The binder covers a surface of strands, loops and short helical segments on the beta-barrel domain-containing protein from Araneus ventricosus that resembles the retrovirus-related Pol polyprotein from transposon TNT 1-94. This 69-residue minibinder lays two helices against the target and pairs a short strand with one of the target's own.

Target sequence: MIAETNETKQKVILNTVLSCDDSQRNIFCLDSGATSHMCFNEHLFTEINPIDDTNVKLAVDKTVKAIAKGTVTFDVLVGNQTKGITLQNVLYIPELKNNLISISKVTTNNFTVKFQRNHASVINSKNETVLIAKREKGLYYVTAIVESVSIVKEIEQWHQKFGHLNETDLKKLQAHNMV

Starting binder: MTPEERRFVENYIERLFRRALLQGEAGKLTLENARAQAMAALAYRRRALRRRRAALASGSSDYVFLRRQ

The two are predicted to dock like this:
């Protein structure tokens, strides 16, 4: 028995699920040009409802579709403290490659955004810093803290349930959607 | 799992397949994988909502609402 076989199998399964939780999916850019918050990572939505497809114009000749709107919730690290962030009325745009926090929406909610040489700070009405975005190549990014879930155990539990109730449907779906 | 949570999981799976189709990646997503992702998302939602409720009840500044309608 090859020891790498078990580690490779777990790594492949974990990477398949983690490609949906890839670190870029958890990065937000503070954006002065965005009139709404935008997110392509459905995992972060705690409430989400479909909307009629709405065209959203990105920079230079690219239009994408917002297909849902909802509430995004995540944690961020400020110094040694964890702060919970809730963004409301976030457009779900699956074609995006970056999540965006609208500076105009943040300031409309009585937060102050302070831009400095190497970072930007979001400050509440109590003069407390609640989010720090680091400057990278002229843009300000913050990483959402998202706890990973053990997918191997969840896949096994799910397979047991579907094996009892939907084996025919699973085989049809797998054959249709697998390459 | 409550009926509302079952709807959340089912809708999440549907959106995953819709996203995969939009991105030309439909053949890379199985129902087994989509279900696993939806269950992870439900666990995340449960934790996030618990933290939100606790912060609102205590008035803690550790929880920030950056926009409301």
């Amino acid at each position: 028995m090859i020891a790498e076989t078990n580690e490779t199998k777990q790594k492949v399964i974990l990477n398949t699920v983690l490609s949906c939780d890839d670190s870029q999916r958890n990065i937000f850019c503070l954006d002065s040009g965005a009139t709404s918050h935008m997110c392509f990572n459905e995992h972060l939505f705690t409430e989400i409802n479909p909307i009629d497809d709405t065209n959203v114009k990105l920079a230079v000749d690219k239009t994408v579709k917002a297909i849902a709107k909802g509430t995004v919730t995540f944690d961020v690290l400020v110094g040694n403290q964890t702060k919970g962030i809730t963004l409301q009325n976030v457009l779900y745009i699956p074609e995006l490659k970056n999540n965006l926090i609208s500076i105009s929406k943040v300031t409309t909610n009585n937060f102050t955004v302070k831009f400095q040489r190497n970072h930007a700070s979001v400050i509440n009405s109590k003069n407390e810093t609640v989010l720090i975005a680091k400057r990278e190549k002229g843009l300000y990014y913050v990483t959402a803290i998202v706890e990973s879930v053990s997918i191997v155990k969840e896949i096994e539990q799910w397979h047991q349930k579907f094996g009892h109730l939907n084996e025919t449907d699973l085989k049809k779906l797998q054959a249709h959607n697998m390459v | 799992m409550t009926p509302e949570e079952r709807r959340f999981v089912e809708n999440y799976i549907e959106r995953l397949f819709r996203r995969a189709l939009l991105q030309g990646e439909a053949g890379k997503l199985t129902l087994e994988n989509a279900r696993a992702q939806a269950m992870a998302a439900l666990a995340y939602r449960r934790r996030a909502l618990r933290r939100r409720r606790a912060a609102l009840a205590s008035g803690s500044s550790d929880y920030v609402f950056l926009r409301r309608q």

All structures and outcomes here are computed predictions, untested in the laboratory. Each variant is compared with the parent sequence, the best design up to that point.

## L29V

Binder Leu29 lies in a loop without lasting target contact. Is L29V predicted to weaken or strengthen the grip?

Neither, and the parent sequence stays. The binder repositions, but valine also finds no lasting partner.

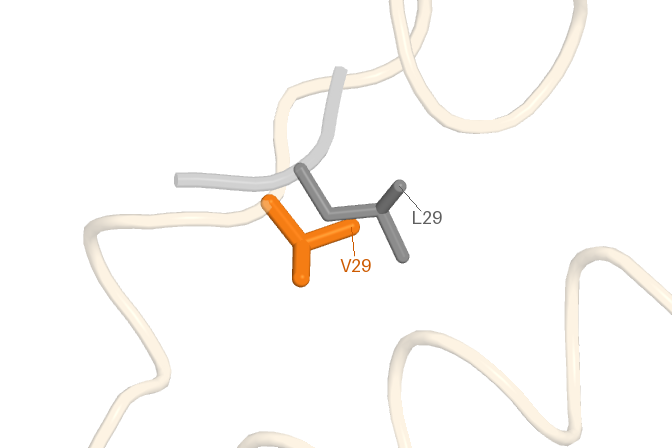
L29V, with the old side chain gray and the new orange; target residues, blue in close-ups, are too distant to appear here. These views use one predicted model apiece and draw its polar contacts as dashes; some don't hold up in repeat predictions, and the text doesn't count them.

## R67D

Binder Arg67, just beyond the strand, rests against target Asn109. Would R67D lose grip?

No, its predicted grip tightens, and the substitution is kept. The binder shifts, and Asp67 contacts target Leu87 and hydrogen-bonds to His37 and the Gln88 backbone. A short hydrogen-bond acceptor probably suits these donors better than a long, positive arginine.

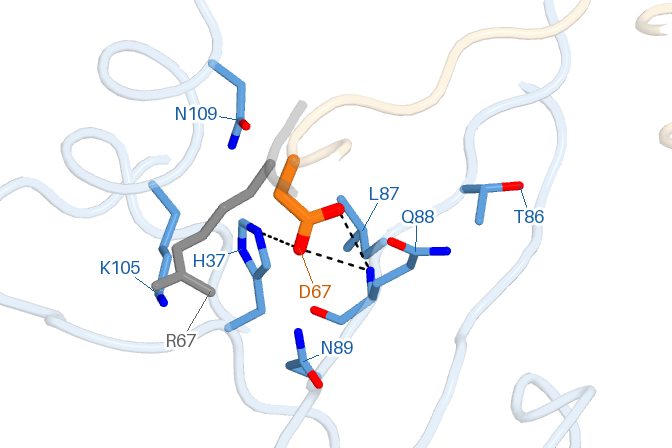
R67D beside target His37, Leu87, Gln88 and Asn109.

## R52M/Y63W

Binder Arg52, in helix 2, grazes target Thr71; binder Tyr63, in the strand, contacts target Gly84 and hydrogen-bonds to Thr86. True or false: would R52M/Y63W outperform the parent sequence?

True, predicted binding improves greatly, and both substitutions carry forward. Trp63 keeps tyrosine's contacts and adds target Thr73, while Met52 only brushes target Thr86. The binder's Asp67 backbone also gains a hydrogen bond to target Asn109. The larger ring may cover the target's strands better, but neither substitution can be credited alone.

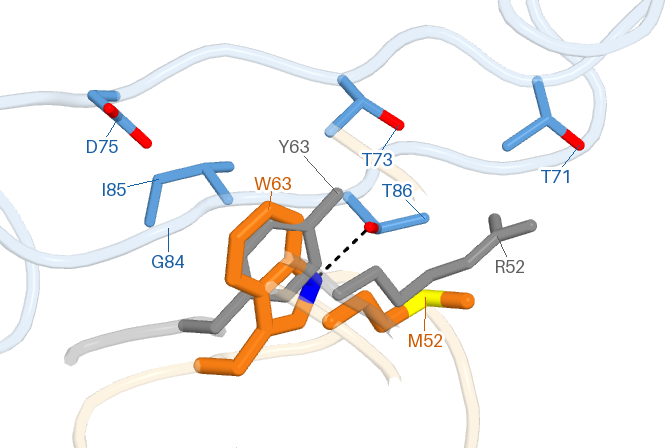
R52M/Y63W with target Thr71, Thr73, Gly84 and Thr86.

## A41D

Binder Ala41, in helix 2, lightly touches target His43. What does A41D do to affinity?

It lowers predicted affinity sharply and is discarded. Asp41 hydrogen-bonds to target His43, but binder Tyr12 loses contact with that histidine, and binder Asp67 loses its bond to target Asn109. Crowding, or the cost of stripping water from a charge, may outweigh the new bond.

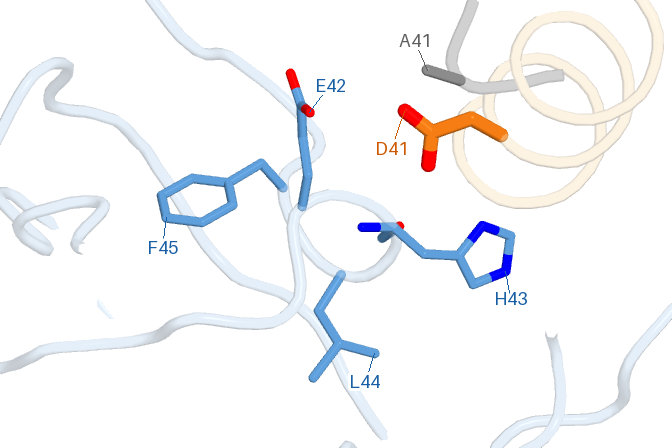
A41D near target Glu42, His43 and Leu44.

## N33M

Binder Asn33, in helix 2, skims target Ile13 and Val17. Does N33M weaken or strengthen the grip?

Neither: the modelled grip is essentially unchanged, so Asn33 stays. Methionine makes no persistent contact. Binder Gln69 gains hydrogen bonds to the target backbone at Asn109 and Asn110, without evident benefit.

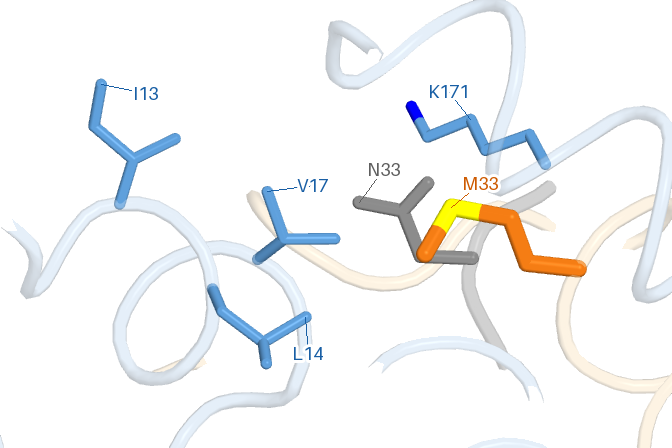
N33M with target Ile13, Leu14, Val17 and Lys171.

## F8L

Binder Phe8, in helix 1, sits just within reach of target Phe45 and Thr46. If F8L were made, would it lose grip?

Yes, its predicted grip loosens, and Phe8 is retained. Leucine has no stable contact, and the binder settles differently. The ring may help seat the helix, although such faint contacts explain little.

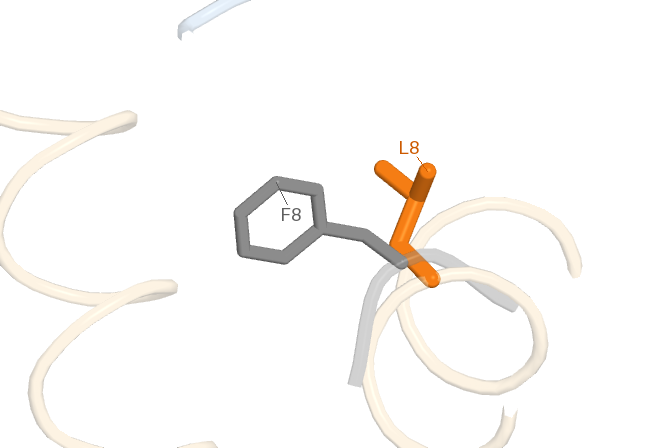
F8L, with the old binder overlaid on the new pose and no target residue near enough to draw.

## V64M/R68Y

Binder Val64 forms backbone hydrogen bonds with target Gly84 and Thr86 and nestles against Phe111 and Val130. Binder Arg68, in the tail, brushes target Gln88 and Asn109. True or false: would V64M/R68Y beat the parent sequence?

False, it is predicted to bind less well, and neither substitution is kept. Met64 preserves valine's contacts, and Tyr68 rests on target Asn109, bonding to it through its own backbone. However, the binder moves: its Arg19 loses bonds to target Glu42 and Tyr92, and its Ser61 loses one to target Lys83. These losses may explain the decline, but either substitution could be responsible.

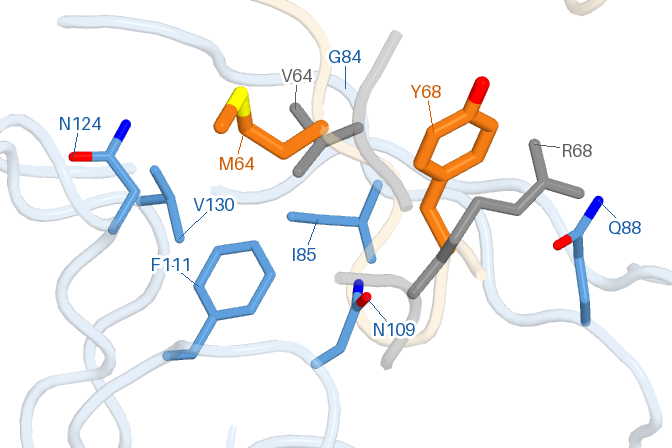
V64M/R68Y with target Gly84, Asn109, Phe111 and Val130.

## R15V

Binder Arg15, in helix 1, forms a salt bridge with target Glu42 and lies against Ile48. How does R15V affect affinity?

It raises predicted affinity greatly and joins the parent sequence. Val15 fits against target Ile48, Pro50, Ala68 and Tyr92. As the binder resettles, its Phe8 engages target Thr46, Glu47 and Ile48, though its Tyr12 leaves target His43. A compact nonpolar residue probably matches this largely hydrophobic patch well enough to outweigh the lost salt bridge.

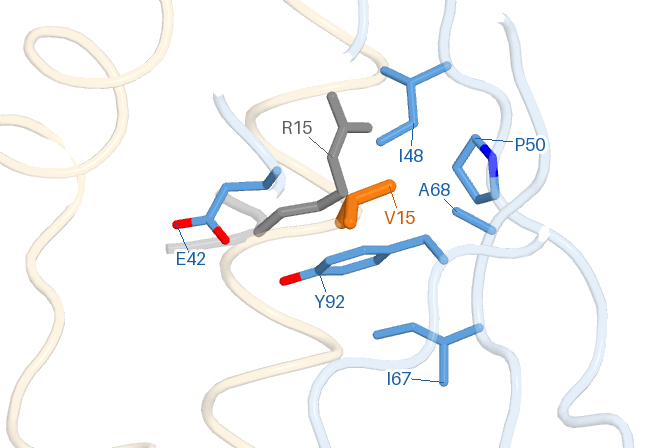
R15V among target Glu42, Ile48, Pro50, Ala68 and Tyr92.

## Y12H

Binder Tyr12, in helix 1, contacts target Glu42 and Ile48 and hydrogen-bonds to the Glu42 backbone. Is the grip weaker or stronger with Y12H?

Neither, by prediction, and Tyr12 stays. Histidine keeps only the packing against target Glu42, and binder Arg19 loses its hydrogen bond to target Tyr92. The lost interactions apparently contribute little here.

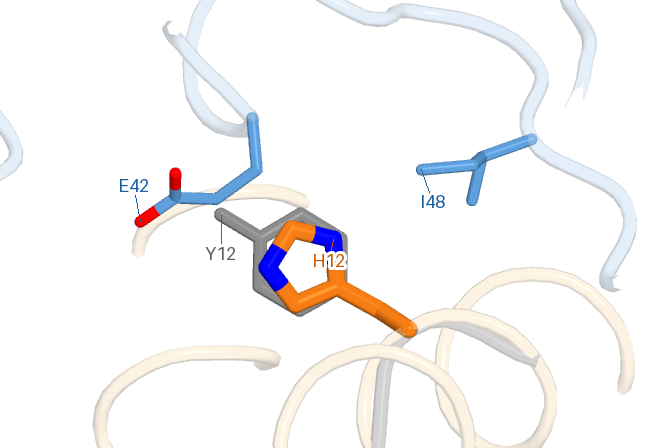
Y12H beside target Glu42 and Ile48, with the old binder overlaid on the new pose.

## R18M

Binder Arg18, in helix 1, leans on target Pro50 and hydrogen-bonds to the Ile51 backbone. Would R18M loosen the grip?

No, the predicted grip holds level, and Arg18 remains. Methionine contacts target Pro50 and Ile67, so nonpolar packing may offset the missing hydrogen bond.

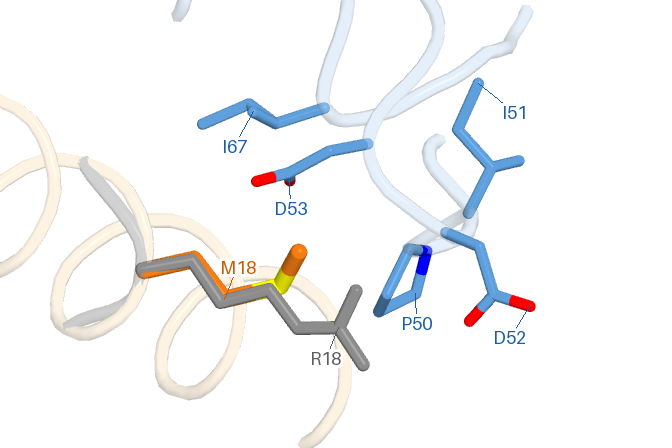
R18M near target Pro50, Ile51 and Ile67.

## A48L/F65S

Binder Ala48, in helix 2, meets target Thr73, while binder Phe65, in the strand, covers target Thr86. True or false: would A48L/F65S outperform the parent sequence?

False, they roughly tie in predicted binding, and neither substitution carries forward. Leu48 still meets target Thr73, whereas Ser65 only skims target Thr86, Gln88 and Phe111. Both positions may be tolerant, or opposing effects may cancel.

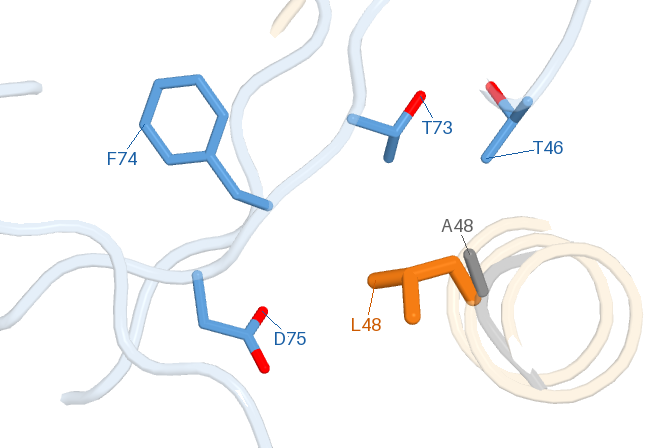
A48L near target Thr46, Thr73 and Asp75, with the old binder overlaid on the new pose.

## R68K

In the binder's tail, Arg68 now grazes target Gln88, Asn109 and Phe111. What does R68K do to affinity?

It leaves predicted affinity about the same and is not adopted. Lysine keeps the positive charge and the same faint contacts, which probably explains the tie.

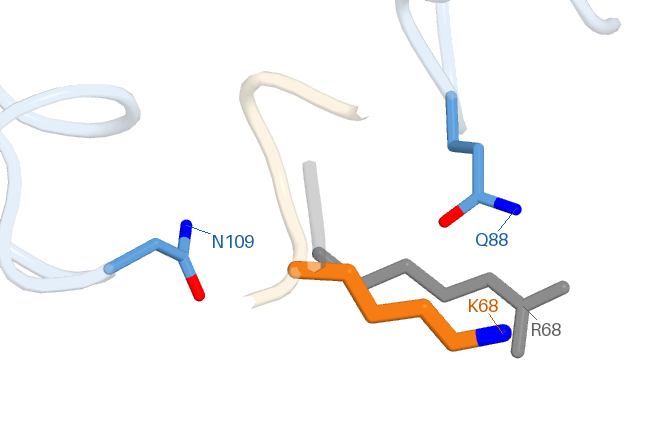
R68K beside target Gln88 and Asn109.

## R68A

R68A removes the charge and most of the side chain from that same lightly engaged binder arginine. Does it weaken or strengthen the grip?

Neither, in the model, so the parent sequence stands. Alanine still brushes target Gln88 and Asn109, although binder Gln69 loses contact with target Asn110 and Phe111. The long, charged side chain appears dispensable.

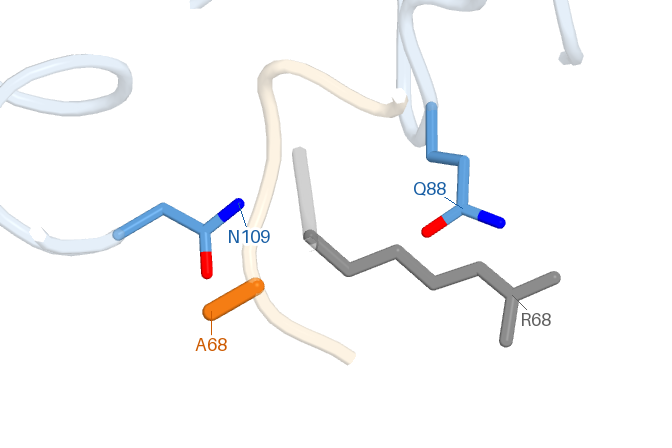
R68A beside target Gln88 and Asn109.

## E25Q

Binder Glu25 occupies a loop with no sustained target contact. Would the E25Q variant lose grip?

No, its computed grip is much the same, and Glu25 stays. Glutamine is equally unengaged, suggesting that this charge matters little to the interface.

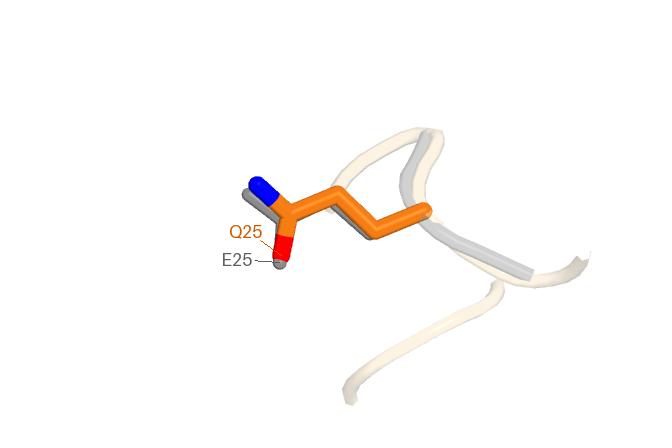
E25Q, with the old binder overlaid on the new pose and no target residue within drawing range.

## V15Y/W63N

Binder Val15 sits against target Ile48, Pro50, Ala68 and Tyr92. Binder Trp63 covers target Thr73 and Gly84 and hydrogen-bonds to Thr86. True or false: would V15Y/W63N surpass the parent sequence?

False, its predicted binding is far weaker, and both substitutions are dropped. Tyr15 reaches target Glu42 but loses Pro50 and Ala68, while Asn63 scarcely reaches the target strand. The binder shifts, and its Asp67 lets go of target Gln88. Tyrosine may be too bulky and asparagine too small, though their effects cannot be separated.

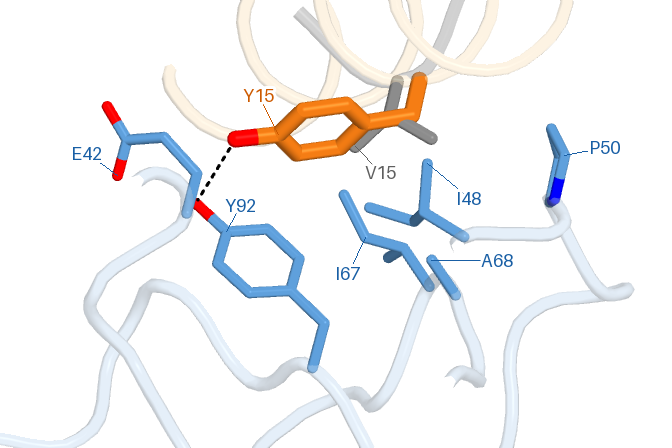
V15Y among target Glu42, Ile48, Pro50, Ala68 and Tyr92.

## What the predictions favor

The best design carries R15V/R52M/Y63W/R67D and is predicted to bind far better than the start, with a confidently modelled interface.

Final binder: MTPEERRFVENYIEVLFRRALLQGEAGKLTLENARAQAMAALAYRRRALRRMRAALASGSSDWVFLDRQ

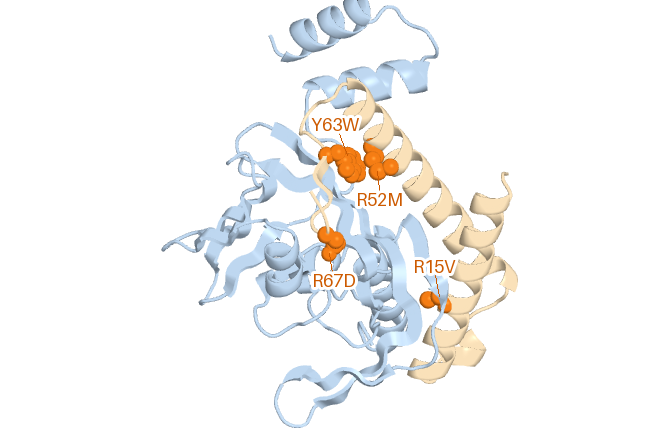
The final complex, with the target pale blue, the binder pale orange and side chains that differ from the start as orange spheres.

On binder helix 1, the predictions favor a compact hydrophobic residue at position 15, facing target Ile48, Pro50, Ala68 and Tyr92, and phenylalanine over leucine at position 8. Along the strand, binder Asp62, Val64 and Leu66 supply backbone pairing with target Gly84 and Thr86. Tryptophan at binder position 63 is favored together with Met52, although their separate contributions are unknown. At binder position 67, aspartate suits target His37 and the Gln88 backbone better than arginine does.

The single substitutions at binder positions 12, 18, 25, 29, 33 and 68 make little predicted difference. The models argue against aspartate at position 41 and against the pairs V64M/R68Y and V15Y/W63N. Overall, they favor side chains that fit the local shape and chemistry, and an added hydrogen bond is no assured gain when contacts elsewhere are lost.